# Mutating an antibody Fv against a Rieske domain-containing protein

How does an antibody recognize a surface where aromatic rings sit among charged groups? This site on a Rieske domain-containing protein mixes tryptophan, tyrosine and histidine with glutamates and an arginine. A binder must cover the rings while offering partners to the polar groups it takes out of water.

Target sequence: MAQWVRLCGVGEAPAVGKVMESEAGGVEICLANVNGELSAIDNVCPHRQGPMGQGWLEGEAVVCPWHSWTFSLKTGLSEYPVHERVDVFAVRVEGEDVMVNLEPEPRGAGLNLSGGDGTRG

Starting binder: VH: QVELVQSGAEVKKPGESLKISCKGSGYNLDYYPIGWVRQAPGKGLEWMGIIPFYNSKARYSPSFQGQVTISADKSISTAYLQWSSLKASDTAMYYCATMDFSDDDVDYWGQGTLVTVSS VL: DIALTQPASVSGSPGQSITISCTGTSSDVKSFALVSWYQQHPGKAPKLMIYDVNKRPSGVSNRFSGSKSGNTASLTISGLQAEDEADYYCSSPSVESKGEVFGGGTKLTVL

Predicted structure:
């Protein structure tokens, strides 16, 4: 069930090319702005709980500032190290508000090419 | 097991360049970045920066940004620390280390490279 | 940058317990989330004794334990032995350092 909540005001969102920490409904969120498009992932790095929103962008990925673990904003899959993952949250702007869906994107969505049953998306 | 072997001690004069090395063996270093730590004589440990082999993009502590170059050659599992112009204040012991505190509960340190810079 | 403050020295007698403190002062509260402790004998590389506040690596004696309360982490060494005489450093992840920050170190003397 979708759980859309207000994350922040539009004027509080990160500038183009930046990330920030945010929080809604008890969930820590890394909010990123890539070329004017907002994306949201789990703020808690699965390595040692590093604060993703205090890191930086390299392309369409966020680099954790503690030990450089790097995750795609689109899929939540790690670029470094391999086989790691963070949750991805849907984001939309409604008037003056940045809204986030606290129900994470289904993990299969970012791994449509996973070969478990041989099906490709 | 995992081993980090550093290049030997160096005695240099101010203004000279230097590149010291840290060679890893015993496992795939794609999972473990190399950090560099300085310890001036009689002083504590100072973090200098980190380099993952996967993309060889170094990240520096502010105190060392622009002061040294950290690099890596993945094909020989080796990280480097380099100065273009040494100063007497660069005299220190330099350690490389893997600082992965995940479920493996082990980190590895090189033996250290003593760099002495004096006229 | 985050600062980690340790006492310059502590001492104890064989068989006693001692505690070394590490107090974080920082503009970034999350940087003190996970604390590690290193032992360094003269002329040797540091050795990890405690990570994630209170976890011991394989091969480290259970005489070494860690804890944290508020902004202060503690390393406790029970049953003090002569070979415990060394310098001890705490460390914590740091955003500004792009890695770790170390405390100034504590010299442990076994009398």

None of these binders has been made or tested; all structures and binding effects are predictions. Residues are numbered sequentially along each chain, not by an antibody scheme. Each design is built on the best one so far, the baseline, and compared with it.

## Heavy-chain D30->T

For this binder, heavy-chain D30->T is predicted to hinder binding. The CDR-H1 aspartate only grazes target Y80. With threonine, the complex cannot be modelled reliably, so contacts offer no explanation. We keep aspartate.

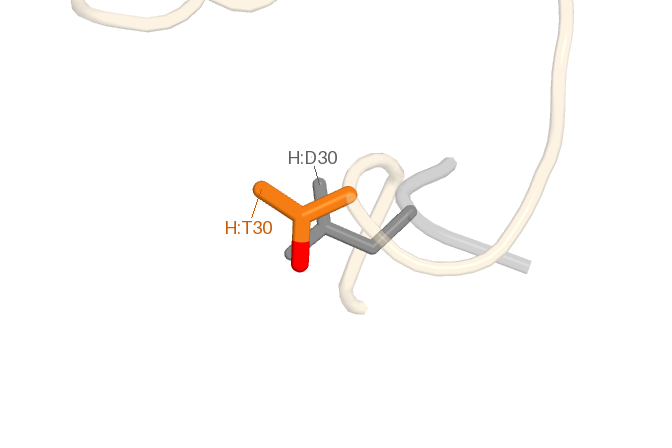
Heavy-chain D30->T is shown with the old side chain gray and the new one orange; target residues are blue in close-ups, but none is near enough to draw here. Dashes in these pictures mark polar contacts in a single prediction; the description keeps to bonds found in a majority of the models.

## Heavy-chain M99->N and light-chain D52->Q

If you make heavy-chain M99->N and light-chain D52->Q, predicted binding goes down sharply. In the baseline, the CDR-H3 methionine brushes target H67, and the CDR-L2 aspartate forms a salt bridge with target R48. Losing that charge could matter, but the variant has no dependable model and the effects cannot be separated. Neither mutation is kept.

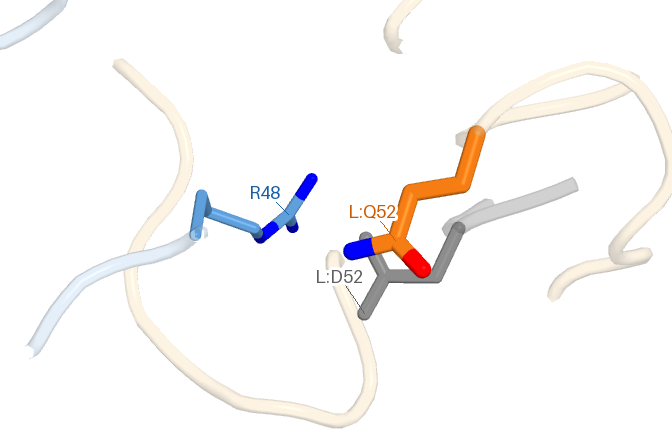
Light-chain D52->Q is shown with target R48.

## Heavy-chain F101->W

The heavy-chain F101->W variant is expected to engage the target about as strongly as the baseline does. Either ring at this CDR-H3 position lies against target R48, a common pairing of aromatic and cation. Tryptophan adds a backbone hydrogen bond to R48 without evident benefit, so phenylalanine stays.

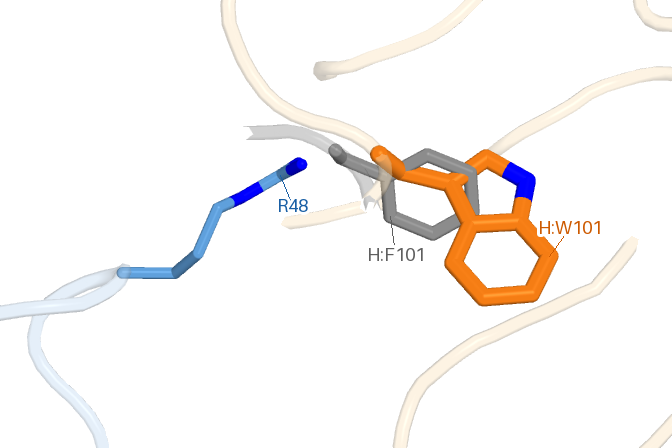
Heavy-chain F101->W appears beside target R48.

## Heavy-chain S56->G and light-chain V29->S

Prediction places heavy-chain S56->G with light-chain V29->S about level with the baseline. Neither position, in CDR-H2 and CDR-L1 respectively, holds a lasting target contact before or after. Elsewhere, light-chain P93 gains contact with target H67, while heavy-chain D100 loses its hydrogen bond to target H47. These shifts may offset each other, and the baseline stands.

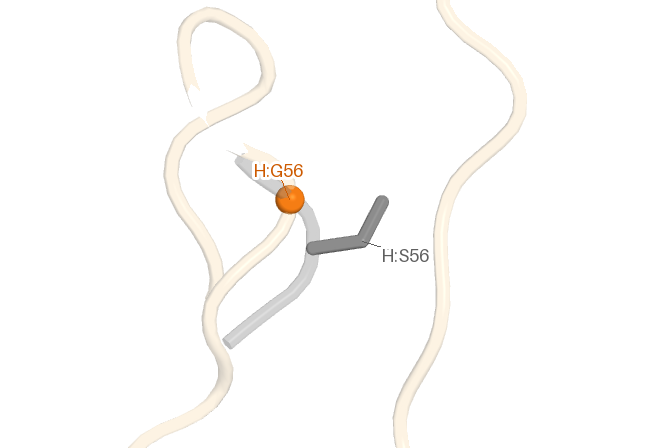
Heavy-chain S56->G is shown, with no target residue close enough to draw.

## Heavy-chain S56->G alone

It seems that heavy-chain S56->G alone is inconsequential for predicted binding. Neither serine nor glycine steadily contacts the target, which probably explains the tolerance. We retain serine.

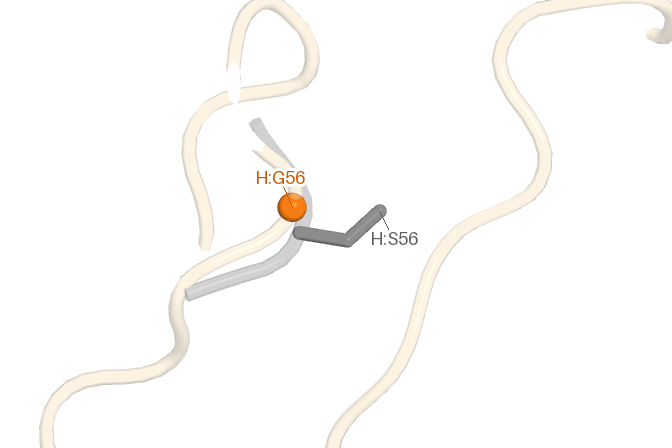
Heavy-chain S56->G again appears with no target residue in drawing range.

## Heavy-chain P52->M and light-chain S94->R

For this binder, heavy-chain P52->M with light-chain S94->R greatly hinders predicted binding. The CDR-H2 proline rests against target Y80, and the CDR-L3 serine skims target P65 and W66. Either longer replacement might crowd the interface, but no trustworthy structure emerges to check this. Both are dropped.

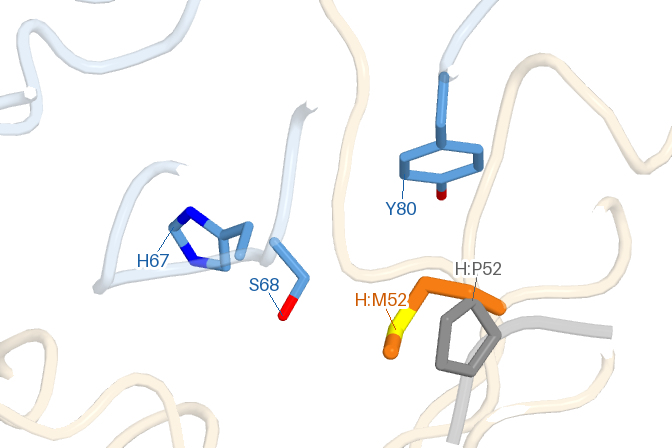
Heavy-chain P52->M is shown with target H67, S68 and Y80.

## Heavy-chain R59->T

If you make heavy-chain R59->T, predicted binding stays roughly put. Threonine preserves this CDR-H2 position's contact with target W56 but gives up the salt bridge to target E58 and the hydrogen bond to target S68. Heavy-chain K57, already paired with that glutamate, now also lies against it and may compensate. Arginine stays.

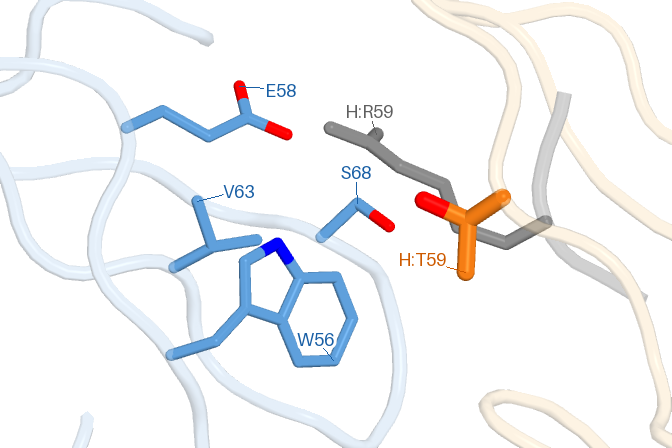
Heavy-chain R59->T appears among target W56, E58, V63 and S68.

## Heavy-chain P33->W and N55->Y

The variant with heavy-chain P33->W and N55->Y is predicted to engage the target more strongly than the baseline does. In CDR-H1, proline contacts target Y80, whereas tryptophan reaches target H67. In CDR-H2, asparagine hardly meets target E58, whereas tyrosine settles against target Y80.

Heavy-chain K57 also gains packing against target E58. In exchange, heavy-chain Y54 leaves target E79, and heavy-chain R59 and D100 lose their hydrogen bonds to target S68 and H47, respectively. The new ring contacts may outweigh these losses, though neither mutation can take sole credit. Both enter the baseline.

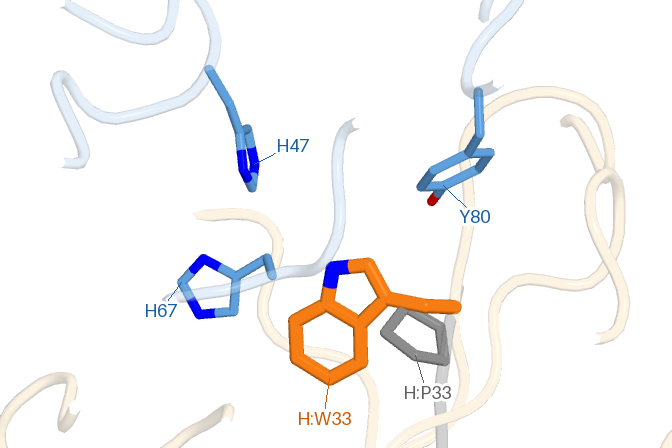
Heavy-chain P33->W is shown with target H47, H67 and Y80.

## Heavy-chain D30->T in the new background

Prediction places heavy-chain D30->T far below this baseline. Aspartate and threonine both contact target V82, but heavy-chain Y54 loses its contact with target Y80. Threonine branches close to the backbone and may disturb the neighboring loops. Aspartate remains.

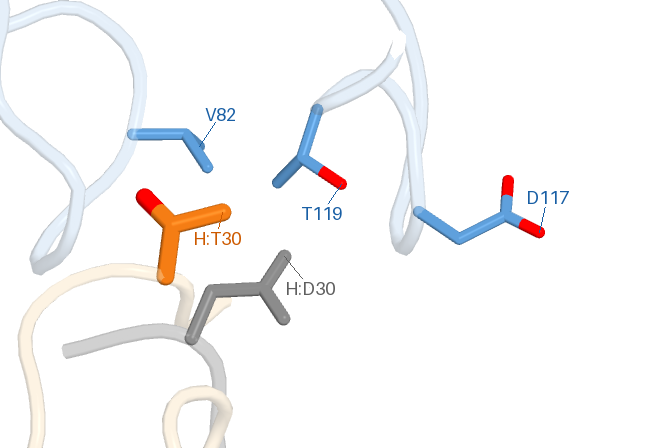
Heavy-chain D30->T appears with target V82, D117 and T119.

## Heavy-chain F53->L and light-chain S31->G

It seems that heavy-chain F53->L with light-chain S31->G is favorable to predicted binding. The CDR-H2 position has no stable target contact with either side chain, and the CDR-L1 glycine only grazes target W66, where serine sits against it.

Elsewhere, heavy-chain D100 regains its hydrogen bond to target H47, heavy-chain Y55 gains contact with target E79, and heavy-chain Y54 leaves target Y80. The benefit may be indirect, with smaller side chains letting the loops resettle. Both mutations are carried forward.

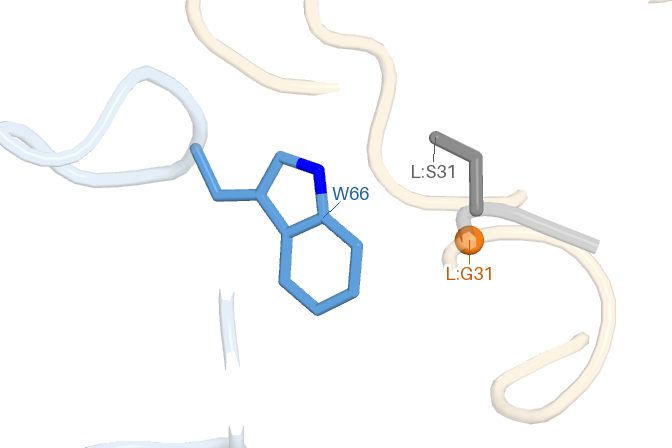
Light-chain S31->G is shown beside target W66.

## Heavy-chain M99->N and light-chain D52->Q revisited

For this binder, heavy-chain M99->N with light-chain D52->Q is predicted to hinder binding. Asparagine loses methionine's faint contact with target R48, and glutamine merely brushes the arginine that aspartate bridges. Heavy-chain W33 and I50 leave target H67, and heavy-chain D100 loses its bond to target H47. A new backbone hydrogen bond between light-chain G99 and target P65 apparently cannot make up the difference. The pair is discarded.

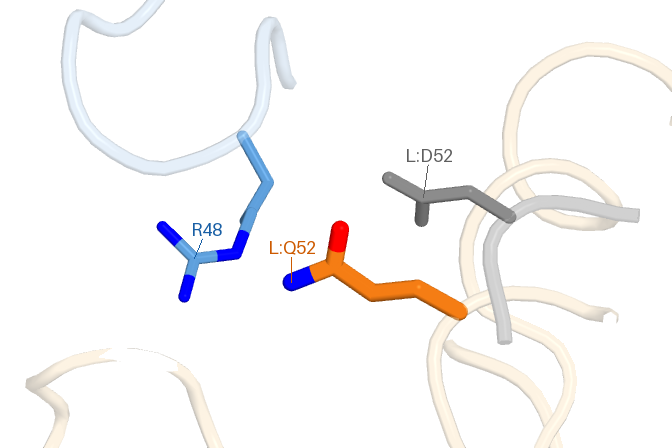
Light-chain D52->Q appears next to target R48.

## Heavy-chain Y55->N

If you make heavy-chain Y55->N, predicted binding goes up. Tyrosine contacts target E79 and Y80 and hydrogen-bonds to E79, while the restored asparagine only skims Y80. Heavy-chain K57 also loses its packing against target E58.

However, heavy-chain Y54 returns to target Y80, suggesting that the adjacent binder tyrosines compete for that ring. The reversion joins the baseline. It hints that heavy-chain W33 drives the earlier paired gain, although the background has since changed.

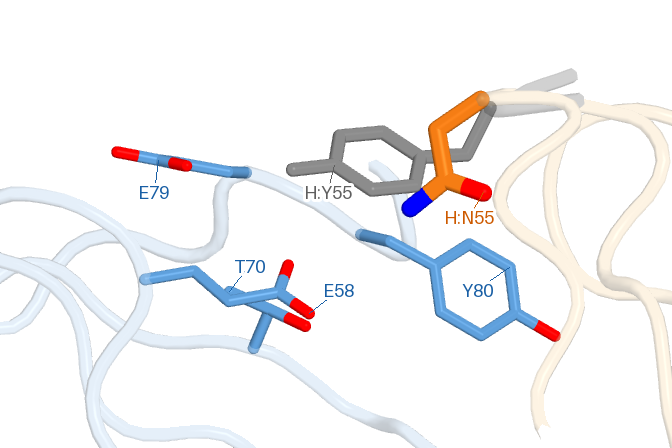
Heavy-chain Y55->N is shown with target E58, T70, E79 and Y80.

## Light-chain K98->Y

The light-chain K98->Y variant is expected to engage the target much less strongly than the baseline does. Both side chains at this CDR-L3 position lie against target W56, so the contacts do not explain the drop. Lysine's flexible, positively charged chain may suit the indole ring better, and we keep it.

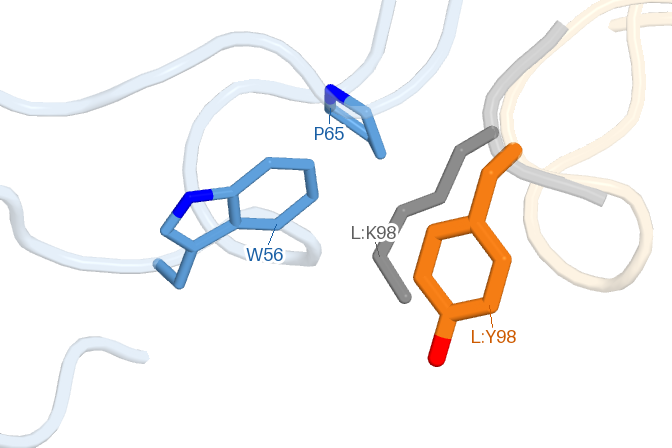
Light-chain K98->Y appears with target W56 and P65.

## Light-chain D52->E

Prediction places light-chain D52->E about level with the baseline. The longer acid only brushes target R48, so aspartate's salt bridge appears dispensable. The earlier losses with glutamine could instead reflect removal of the negative charge, or the accompanying heavy-chain M99->N. Aspartate stays.

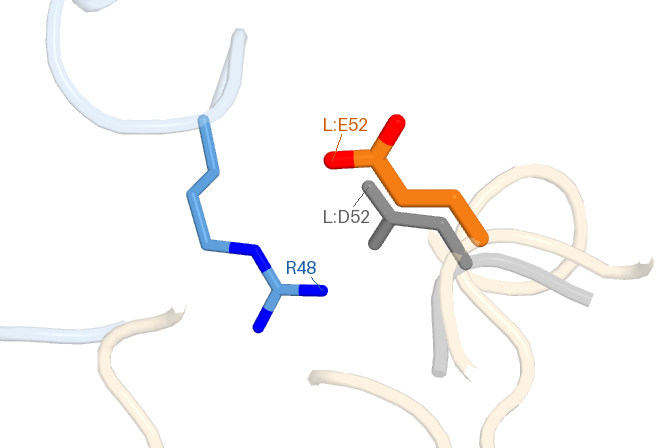
Light-chain D52->E is shown with target R48.

## Heavy-chain Y31->N and light-chain K98->G

It seems that heavy-chain Y31->N with light-chain K98->G is highly unfavorable to predicted binding. The CDR-H1 tyrosine nestles against target W69, P81 and E84, with a backbone hydrogen bond to Y80 and further bonds to E84 and the V82 backbone. Asparagine retains only the P81 contact and V82 bond. The light-chain glycine abandons target W56 and just grazes W66.

Heavy-chain Y32 and W33 gain backbone bonds to target Y80, and that tryptophan meets target H47. But heavy-chain Y54 leaves target V82, heavy-chain R59 loses its bridge to target E58, and light-chain G99 loses its backbone bond to target W66. Either smaller side chain could be responsible, and neither is kept.

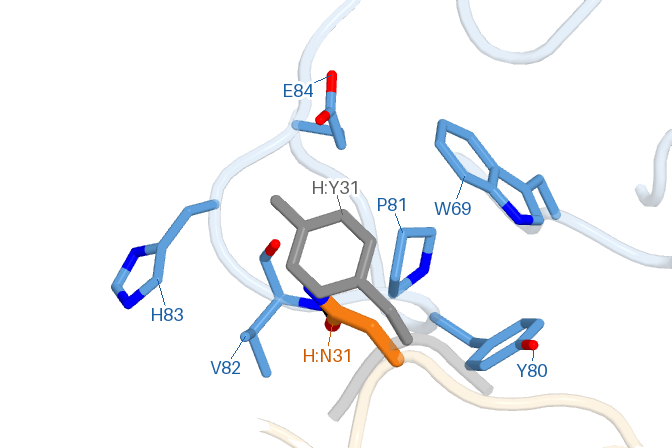
Heavy-chain Y31->N appears with target W69 and Y80 through E84.

## Light-chain K30->D

For this binder, light-chain K30->D severely hinders predicted binding. The CDR-L1 lysine forms salt bridges with target E21 and E28 and leans on W66. Aspartate makes only glancing contact with target Q54 and W66, and the charge reversal probably turns attraction to the glutamates into repulsion. Lysine remains.

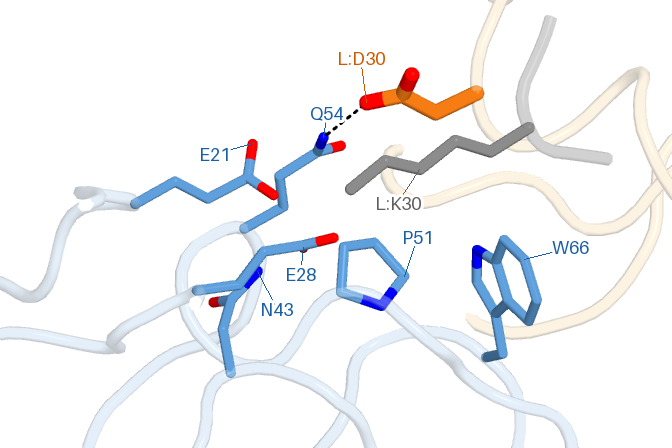
Light-chain K30->D is shown with target residues including E21, E28, Q54 and W66.

## Heavy-chain D30->Y

If you make heavy-chain D30->Y, predicted binding stays about where it is. Tyrosine keeps the contact with target V82 and adds a bond between their backbones, while heavy-chain D100 loses its bond to target H47. Since uncharged tyrosine is tolerated, threonine's penalty more likely comes from shape than from lost charge. The baseline is unchanged.

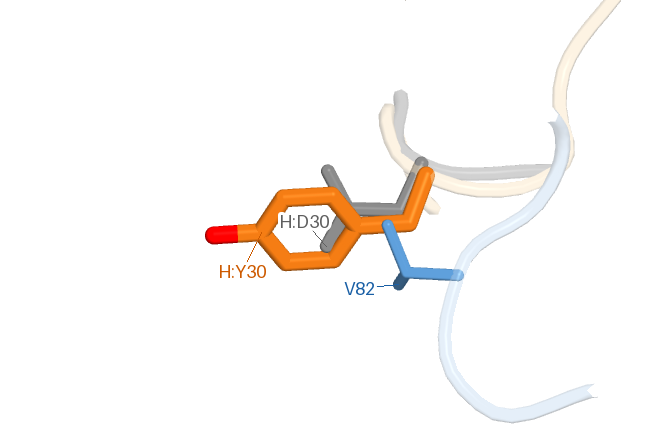
Heavy-chain D30->Y appears beside target V82.

## What the predictions favor

The best design carries heavy-chain P33->W and F53->L with light-chain S31->G. It is predicted to bind far better than the start, and its interface is modelled with confidence.

Final binder: VH: QVELVQSGAEVKKPGESLKISCKGSGYNLDYYWIGWVRQAPGKGLEWMGIIPLYNSKARYSPSFQGQVTISADKSISTAYLQWSSLKASDTAMYYCATMDFSDDDVDYWGQGTLVTVSS VL: DIALTQPASVSGSPGQSITISCTGTSSDVKGFALVSWYQQHPGKAPKLMIYDVNKRPSGVSNRFSGSKSGNTASLTISGLQAEDEADYYCSSPSVESKGEVFGGGTKLTVL

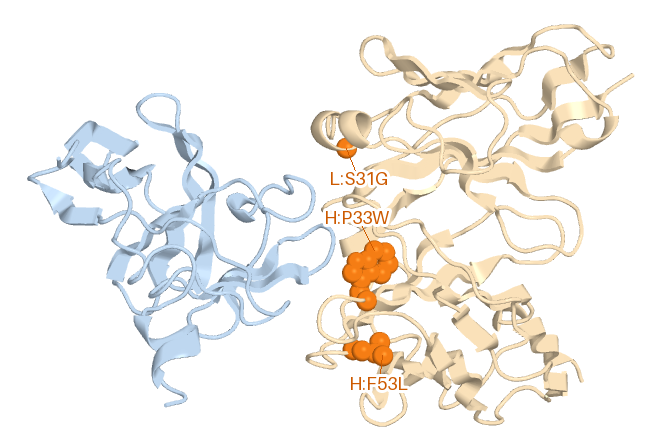
The final complex shows the target in pale blue, the binder in pale orange and the side chains that differ from the start as orange spheres.

On the light chain, the predictions favor a positive charge at position 30, facing target E21 and E28, and lysine at 98, against target W56. Either acid serves at light-chain 52, near target R48. Nonpolar light-chain L34, P93 and V95, never varied here, cover the region around target P65 and W66.

On the heavy chain, they favor a design rich in rings: Y31 along the target loop from Y80 to E84, W33 against target H67, P52 and Y54 against target Y80, and phenylalanine or tryptophan at 101 beside target R48. Smaller residues have their place too, with asparagine preferred to tyrosine at heavy-chain 55, and heavy-chain L53 and light-chain G31 favored as a pair.

The predictions argue against aspartate at light-chain 30, tyrosine at light-chain 98 and threonine at heavy-chain 30. They also disfavor jointly enlarging heavy-chain 52 and light-chain 94, jointly shrinking heavy-chain 31 and light-chain 98, and placing amides at both heavy-chain 99 and light-chain 52.